# An antibody Fv against an MpsC domain

The target is a bacterial Na+-translocating membrane potential-generating system MpsC domain-containing protein.

Target sequence: MINEIKKNGKIIDELVTFFLKKKYHQLKMDLNYSQEKTIITIFLGKLTDREFDLIKECFSQKRDRAMEEYGWVLMGESEVSAELNLVGMCVDEFRMERIEEDFVMIELTRYH

Starting Fv, numbered sequentially along each chain: VH: DVQLKQSGPGLVQPSQSLSITCTVSGFPLTKYHIHWVRQSPGKGLEWLGVIWAGGSTNYNAAFISRLTISKDNSKSQVFFKMNSLQANDTGIYYCGRTKSYGPILYWGQGTSVTVSS VL: DIQMTQTTSSLSASLGDRVTISCRASQDITIHLNWYQQKPDGTVKLLIYYISNLRSGVPSRFSGSGSGTDYSLTISNLEQEDIATYFCQQSKELPATFGGGTKLEIK

Predicted starting complex, target first:
């Protein structure tokens, strides 16, 4: 059974829930799935410097395989979790870039 | 209101130094990065280096021995100096601004440089 | 270093045509592919960033696509003002590198 597809679904759910709850209602997301890895790209509009830094901090955590397994259980609960920290525990690399003040790119890489 | 205006000589003799000043307006050099790119007939567009908002630099390895980028934040000026010019250094030299890593959104008008025989 | 290749150096087309300019990276650059327009007077402008995002003020007849190592810029309904040289560029890592350019002319 391919668990990576289901894991990616949980990550997307968490991301959408978080950004919509924070009222980022115009977001663009792209998912590129291959045998080796998943790359999730998120495009957002304007963020304040503080918002940018807070989001960046959530993704700056090192991936922890033990905590990641716990995170999959939490993401699967009936209550919607809105914590980007759960996503951060599941990714290997991240990159955030800003085009001026009005466009933000987030690139998350997860090796299978 | 964001502008990058370039000055510098158009004709340089072999083995001499090239100096270009990129004077910026509409933003502080303490919050943005300034890149240098040239266009030459033989090599097309080449990235030469960057001075970061904090003052540190990175250079293309092919130019690191003869290229210096510096700035004066209070004067809103970035200084490009390249030594030991040769004929194949003929081209158009641009400065450009980025907010972070990524594409160059604002470009200077370019400085045409000819290195005569 | 990542090499960017534009195999077509020059392209002639008629007004109203749809043209496509190709770009290939020597390795996977994910979304970090940008397109620039250089007008005959030497002015350089960013057109498209991260494969397909149009810079504000760029006409909607411009579009970008691609993934991995293969990318393209498409201009629909070609206009006189589109006479320019078009460069792809990777921003995945330093040094930033550019394709050789494709000069577009109206015949």
């Amino acid at each position: 059974m391919i668990n990576e597809i289901k894991k990616n679904g949980k990550i997307i759910d968490e991301l959408v829930t978080f950004f919509l709850k924070k009222k980022y209602h115009q977001l663009k997301m792209d998912l590129n799935y291959s045998q080796e890895k998943t790359i999730i790209t998120i495009f957002l509009g304007k963020l304040t410097d503080r918002e940018f830094d807070l989001i960046k901090e959530c993704f700056s955590q090192k991936r922890d395989r033990a905590m990641e397994e716990y995170g999959w259980v939490l993401m699967g609960e009936s209550e919607v979790s809105a914590e980007l920290n759960l996503v951060g525990m599941c990714v290997d690399e991240f990159r955030m870039e800003r085009i001026e003040e009005d466009f933000v790119m987030i690139e998350l890489t997860r090796y299978h | 209101d964001v502008q990058l205006k370039q000055s510098g000589p158009g004709l340089v003799q072999p083995s001499q130094s090239l100096s270009i000043t990129c004077t910026v307006s509409g933003f502080p050099l303490t919050k943005y990065h300034i890149h240098w790119v040239r266009q030459s007939p033989g090599k097309g567009l080449e990235w030469l280096g960057v001075i970061w908002a904090g003052g540190s630099t990175n250079y293309n390895a092919a130019f690191i021995s003869r290229l210096t980028i510096s700035k004066d934040n209070s004067k809103s000026q970035v200084f490009f100096k390249m030594n030991s010019l040769q004929a194949n250094d003929t081209g158009i030299y641009y400065c450009g601004r980025t907010k972070s890593y990524g594409p160059i959104l604002y470009w200077g008008q370019g400085t045409s440089v000819t290195v005569s025989s | 270093d990542i090499q960017m290749t534009q195999t077509t150096s020059s392209l002639s087309a008629s007004l109203g045509d749809r043209v496509t300019i190709s770009c290939r990276a020597s390795q996977d650059i994910t979304i970090h592919l940008n397109w620039y327009q250089q007008k005959p007077d030497g002015t350089v402008k960013l057109l498209i960033y991260y494969i397909s995002n149009l810079r504000s003020g760029v006409p909607s007849r411009f579009s970008g696509s691609g993934s991995g190592t293969d990318y393209s810029l498409t201009i629909s309904n070609l206009e006189q003002e589109d006479i320019a040289t078009y460069f792809c560029q990777q921003s995945k890592e330093l040094p930033a590198t550019f394709g050789g350019g494709t000069k577009l002319e109206i015949k």

Nothing here is measured in a laboratory: every structure and every outcome is a computed prediction.

## The aromatic patch and its neighbours

We begin with heavy-chain Y101W and light-chain Y50F. Predicted affinity is about the same as for our template, the starting design. W101 in CDR-H3 rests against target R95, which the tyrosine only grazes. F50 in CDR-L2 keeps target I99, F103 and M105, but loses F43 and, lacking a hydroxyl, the hydrogen bond to E97. Gains and losses may cancel, and the template stays.

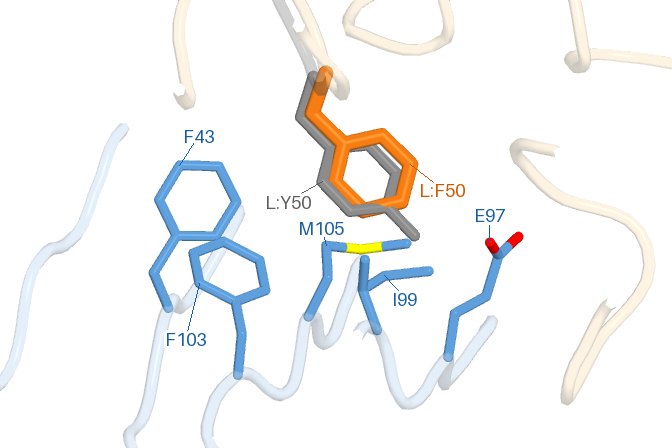
Light-chain Y50F beside target F43, E97, I99, F103 and M105, with the old side chain gray, the new one orange and the target's residues blue. In every panel, a dashed line is a polar contact in that particular model; the text counts only contacts that most of the models share.

Under heavy-chain Y106G and light-chain H32E, the predicted interface becomes far weaker. In the template, Y106 lies against target E100, while H32 in CDR-L1 touches target R95 and hydrogen-bonds to E107. The mutant cannot be placed reliably, so we can only infer that removing a ring and setting one acid beside another are costly.

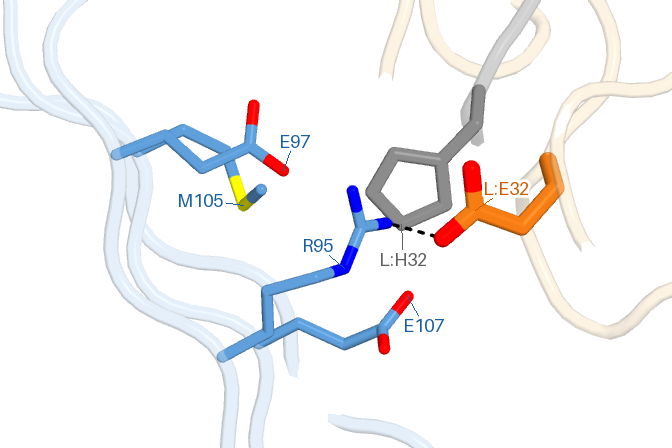
Light-chain H32E with target R95, E97, M105 and E107.

Incorporating heavy-chain Y106R and light-chain Y50W is expected to reduce affinity. R106 forms a salt bridge with target E100, and W50 keeps the tyrosine's partners, including the hydrogen bond to target E97. Light-chain N53 does slip off target F103, perhaps crowded by the larger ring, but the contacts leave the decline largely unexplained.

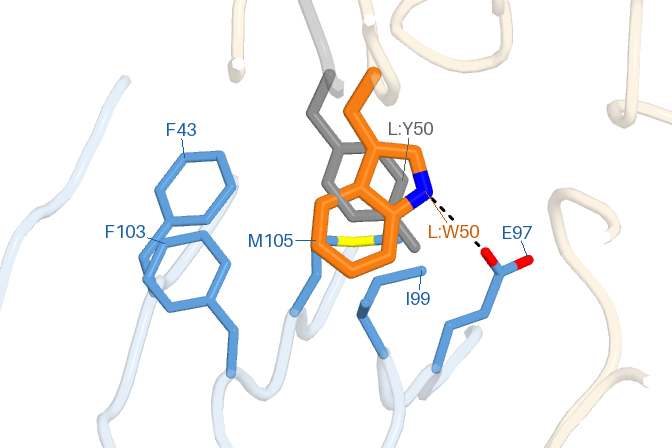
Light-chain Y50W with target F43, E97, I99, F103 and M105.

The mutant with light-chain Y49I and Y50S engages the target far less strongly than the template does in the model. Framework Y49 and its neighbour Y50 normally cover target I99 and F103, with Y50 also reaching F43 and M105. No dependable pose emerges without them, which suggests that this hydrophobic patch needs broad rings over it.

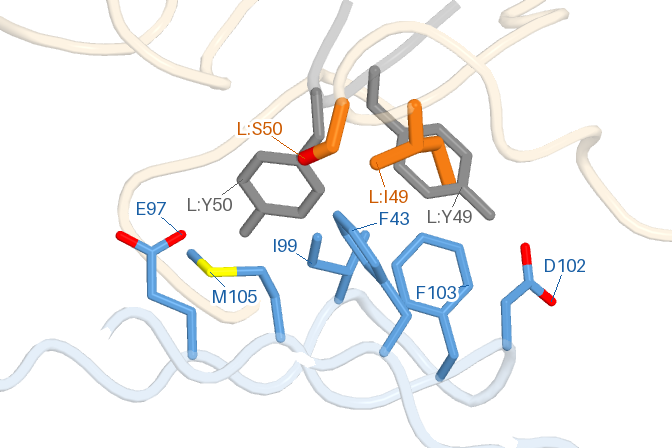
Light-chain Y49I and Y50S with target F43, E97, I99, D102, F103 and M105.

Now take heavy-chain G102L with light-chain Y49W. This mutant is predicted to bind far more weakly. L102, like the glycine, makes only glancing contact. W49 adds target F43 to the tyrosine's partners, but light-chain Y50 and N53 both lose target F103. The extra bulk may displace neighbours that already fit.

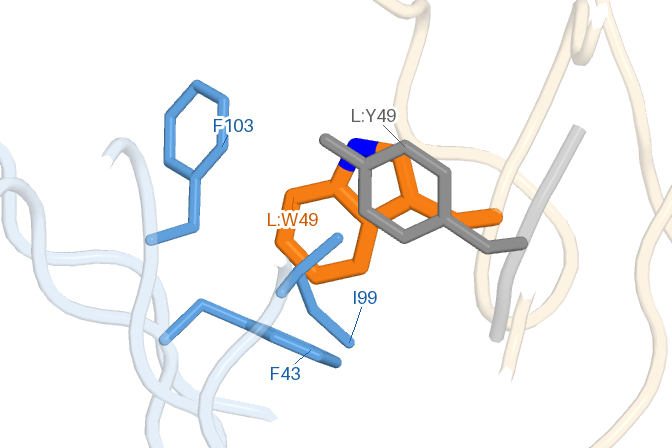
Light-chain Y49W with target F43, I99 and F103.

## CDR-H3 and CDR-L1 along the target's strands

With heavy-chain S100T and Y101V, computed affinity decreases. S100 hydrogen-bonds to the backbone of target R98, whereas T100 simply leans on target E97. V101 remains as marginal as the tyrosine, and heavy-chain K99 loses touch with target R98. Adjacent β-branched residues may restrict the loop's shape.

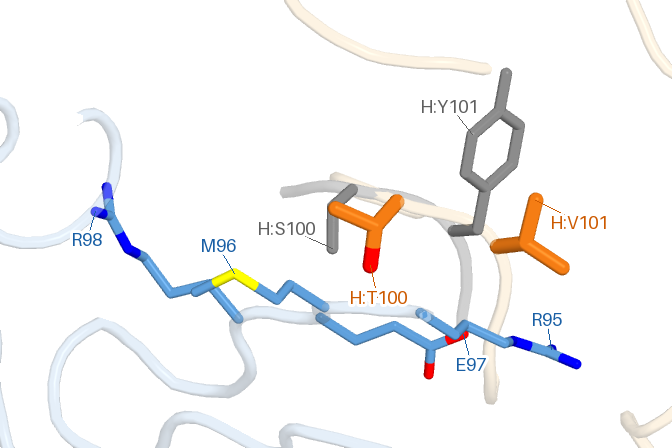
Heavy-chain S100T and Y101V with target R95, M96, E97 and R98.

Under heavy-chain K99P and light-chain Y49D, the modelled interface becomes far weaker. The template's K99 lies along target R98 and E100 and forms a salt bridge with E101, while Y49 covers target I99 and F103. The mutant's position is too uncertain to read. Proline may distort the loop, and aspartate is a poor partner for a hydrophobic surface.

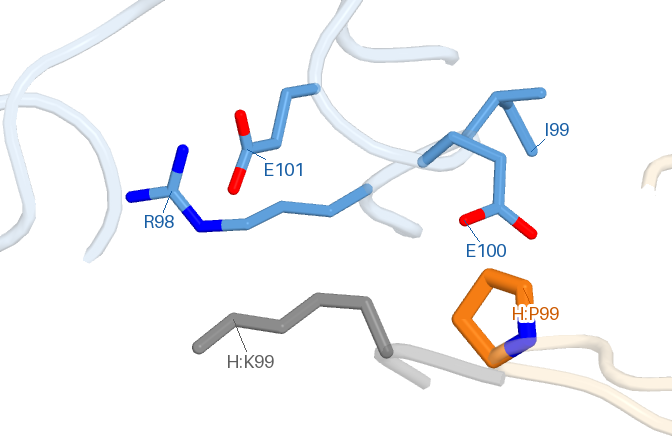
Heavy-chain K99P with target R98, I99, E100 and E101.

Incorporating heavy-chain Y101H and light-chain I31R lowers predicted affinity. H101 gains a hydrogen bond to target E97 through backbone. R31 leaves the isoleucine's site on target T41, F43 and M105 for a salt bridge with target D30, and light-chain T30 loses its hold on target I39 and E107. An exposed ion pair probably makes up poorly for that packing, so the starting design remains our template.

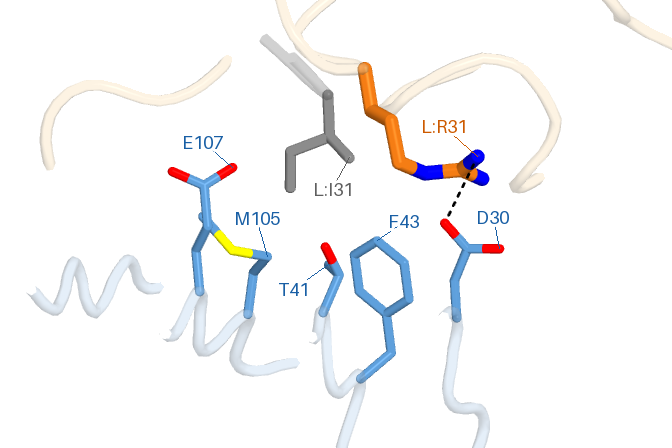
Light-chain I31R with target D30, T41, F43, M105 and E107.

The mutant carrying heavy-chain S100D and Y101G is predicted to engage the target more strongly than the template. Where serine offers a hydrogen bond to the backbone of target R98, D100 pairs with it backbone to backbone, adds a salt bridge, and nestles against target F52 and E97. G101 gives up a ring that hardly contacts the target, and its flexibility may help the loop settle. Both changes enter the template.

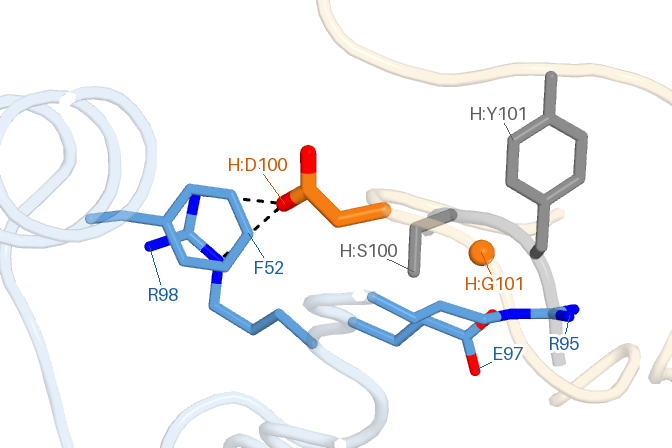
Heavy-chain S100D and Y101G with target F52, R95, E97 and R98.

Next come light-chain T30N and E93A. This mutant is expected to bind about as strongly as the template. N30 preserves the threonine's hydrogen bond to target E107. In CDR-L3, E93 only brushes target R95, and A93 has no lasting contact. Little changes at the interface, and we keep the template.

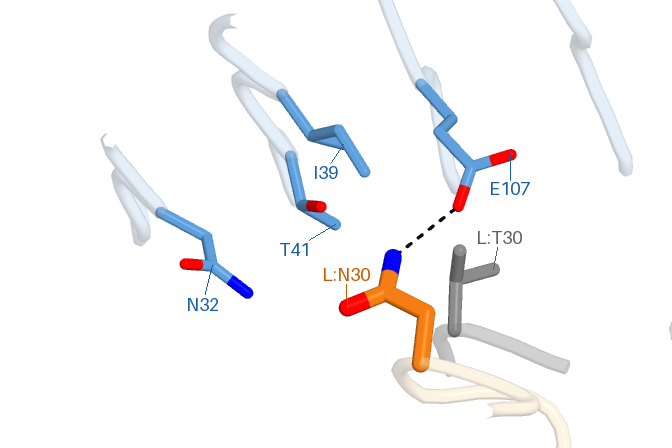
Light-chain T30N with target N32, I39, T41 and E107.

Following heavy-chain D100S and G102A, predicted affinity decreases. The restored serine touches target E97 but gives up the aspartate's links to target R98 and F52. A102 meets target I99, yet loses the glycine's backbone hydrogen bond to target E97. This fits a role for the aspartate, though the alanine may share the cost.

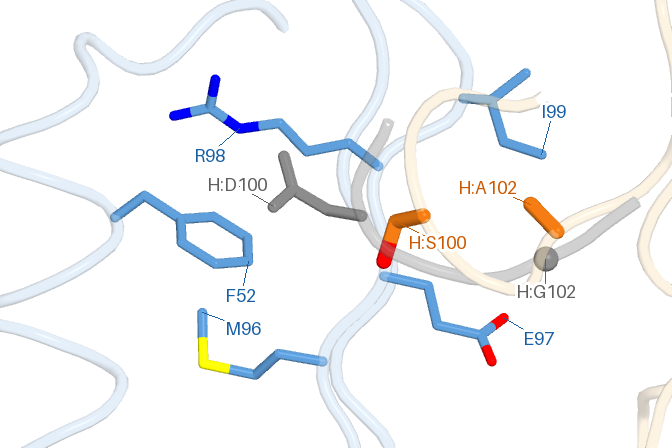
Heavy-chain D100S and G102A with target F52, M96, E97, R98 and I99.

## Across the strand face and its rim

Under light-chain T30R and N53F, the computed interface becomes stronger. R30 turns a hydrogen bond with target E107 into a salt bridge, lies across target I39 and hydrogen-bonds to target T41. F53 in CDR-L2 keeps the asparagine's contact with target F103 and extends to F43. Both side chains suit their surroundings chemically, and we cannot divide the credit. The template takes both.

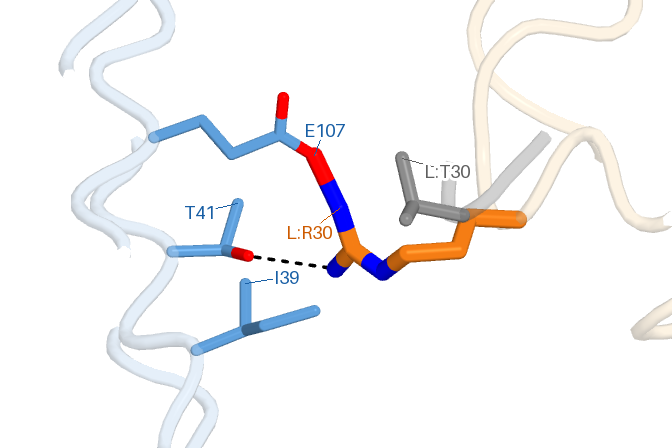
Light-chain T30R with target I39, T41 and E107.

Incorporating heavy-chain D100N and P103M is predicted to reduce affinity. N100 keeps the aspartate's packing and backbone pairing, but its salt bridge with target R98 becomes a neutral hydrogen bond. M103 sits on target I99, as proline does. The missing charge is a plausible cause, although methionine's effect is not separated from it.

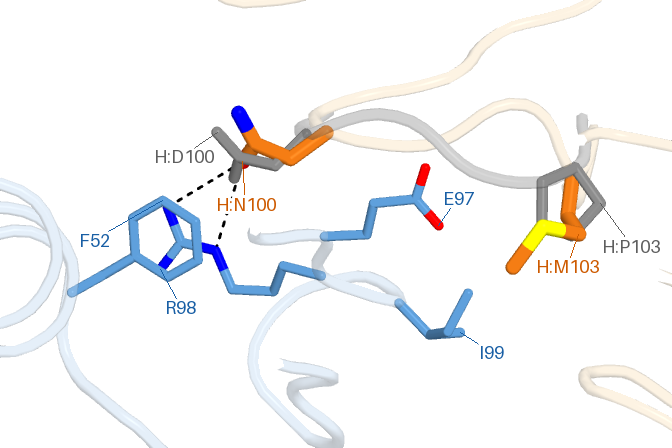
Heavy-chain D100N and P103M with target F52, E97, R98 and I99.

In the model, the mutant with heavy-chain G102S and L105F engages the target far less strongly. S102 makes only a passing contact, much like glycine. F105 spreads from the leucine's partner, target E100, onto I99 and E101. Meanwhile heavy-chain D100 loses target F52, heavy-chain P103 loses target I99, and light-chain Y50 loses target F103. Crowding may again be unsettling established contacts.

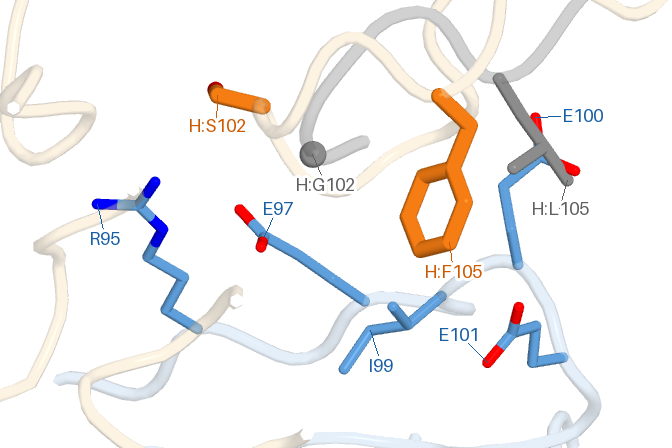
Heavy-chain G102S and L105F with target R95, E97, I99, E100 and E101.

Consider heavy-chain P103I with light-chain K92Y. This mutant is predicted to bind more strongly than the template. I103 takes over proline's contact with target I99. Y92 in CDR-L3 retains the backbone hydrogen bond to target R95 and now packs against it too. An aromatic ring plausibly suits arginine better than another positive charge does. Heavy-chain D100 loses target F52 but keeps its salt bridge with target R98. Both changes are carried forward.

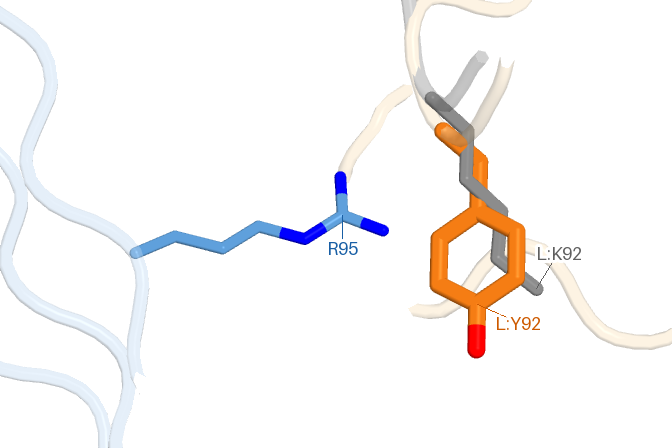
Light-chain K92Y with target R95.

With light-chain F53Y and S91Q, expected affinity decreases. Y53 keeps target F43 and F103 but loses the phenylalanine's contact with target K28. Q91 makes a backbone hydrogen bond to target R95, which serine scarcely reaches in this template. Elsewhere, light-chain Y49 lets go of target E100. With contacts shifting both ways, the cause is unclear, and the template stays.

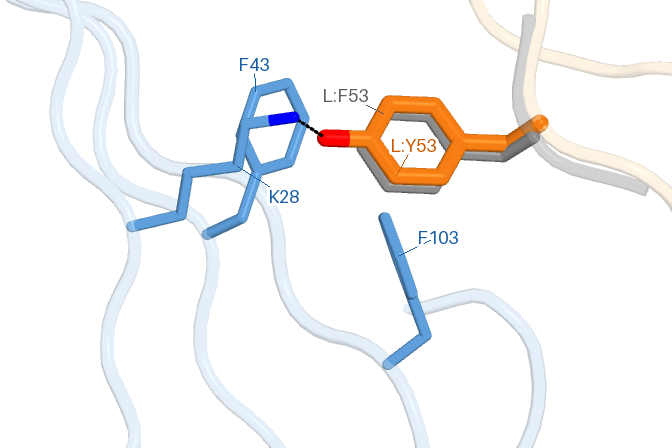
Light-chain F53Y with target K28, F43 and F103.

## The whole interface

The best design overall carries heavy-chain S100D, Y101G and P103I, with light-chain T30R, N53F and K92Y. Its interface is modelled with confidence, and it is predicted to bind far more strongly than the starting design.

Its sequence: VH: DVQLKQSGPGLVQPSQSLSITCTVSGFPLTKYHIHWVRQSPGKGLEWLGVIWAGGSTNYNAAFISRLTISKDNSKSQVFFKMNSLQANDTGIYYCGRTKDGGIILYWGQGTSVTVSS VL: DIQMTQTTSSLSASLGDRVTISCRASQDIRIHLNWYQQKPDGTVKLLIYYISFLRSGVPSRFSGSGSGTDYSLTISNLEQEDIATYFCQQSYELPATFGGGTKLEIK

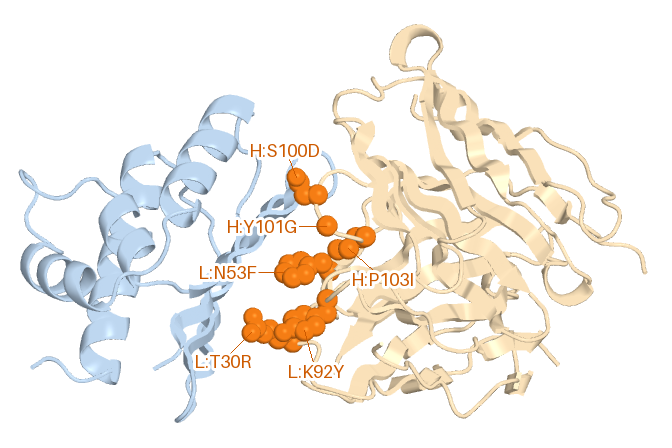
The final complex, with the target pale blue, the binder pale orange and side chains that differ from the start as orange spheres.

So what does this target want? Since the changes come in pairs, each single-position preference is an inference. The predictions favor hydrophobic cover over target F43, I99, F103 and M105, supplied by light-chain I31, Y49, Y50 and F53 and heavy-chain I103. Around that patch, they favor complementary polar partners: heavy-chain D100 for target R98, and light-chain R30 and H32 for target E107. They also favor a ring at light-chain 92 against target R95, and glycines at heavy-chain 101 and 102.

The predictions disfavor stripping the rings from light-chain 49 and 50, enlarging them to tryptophan, or putting charges at light-chain 31, 32 or 49. Mutants that replace heavy-chain K99, G102, L105 or Y106 also fare worse. Above all, they favor new contacts that leave the existing hydrophobic packing in place.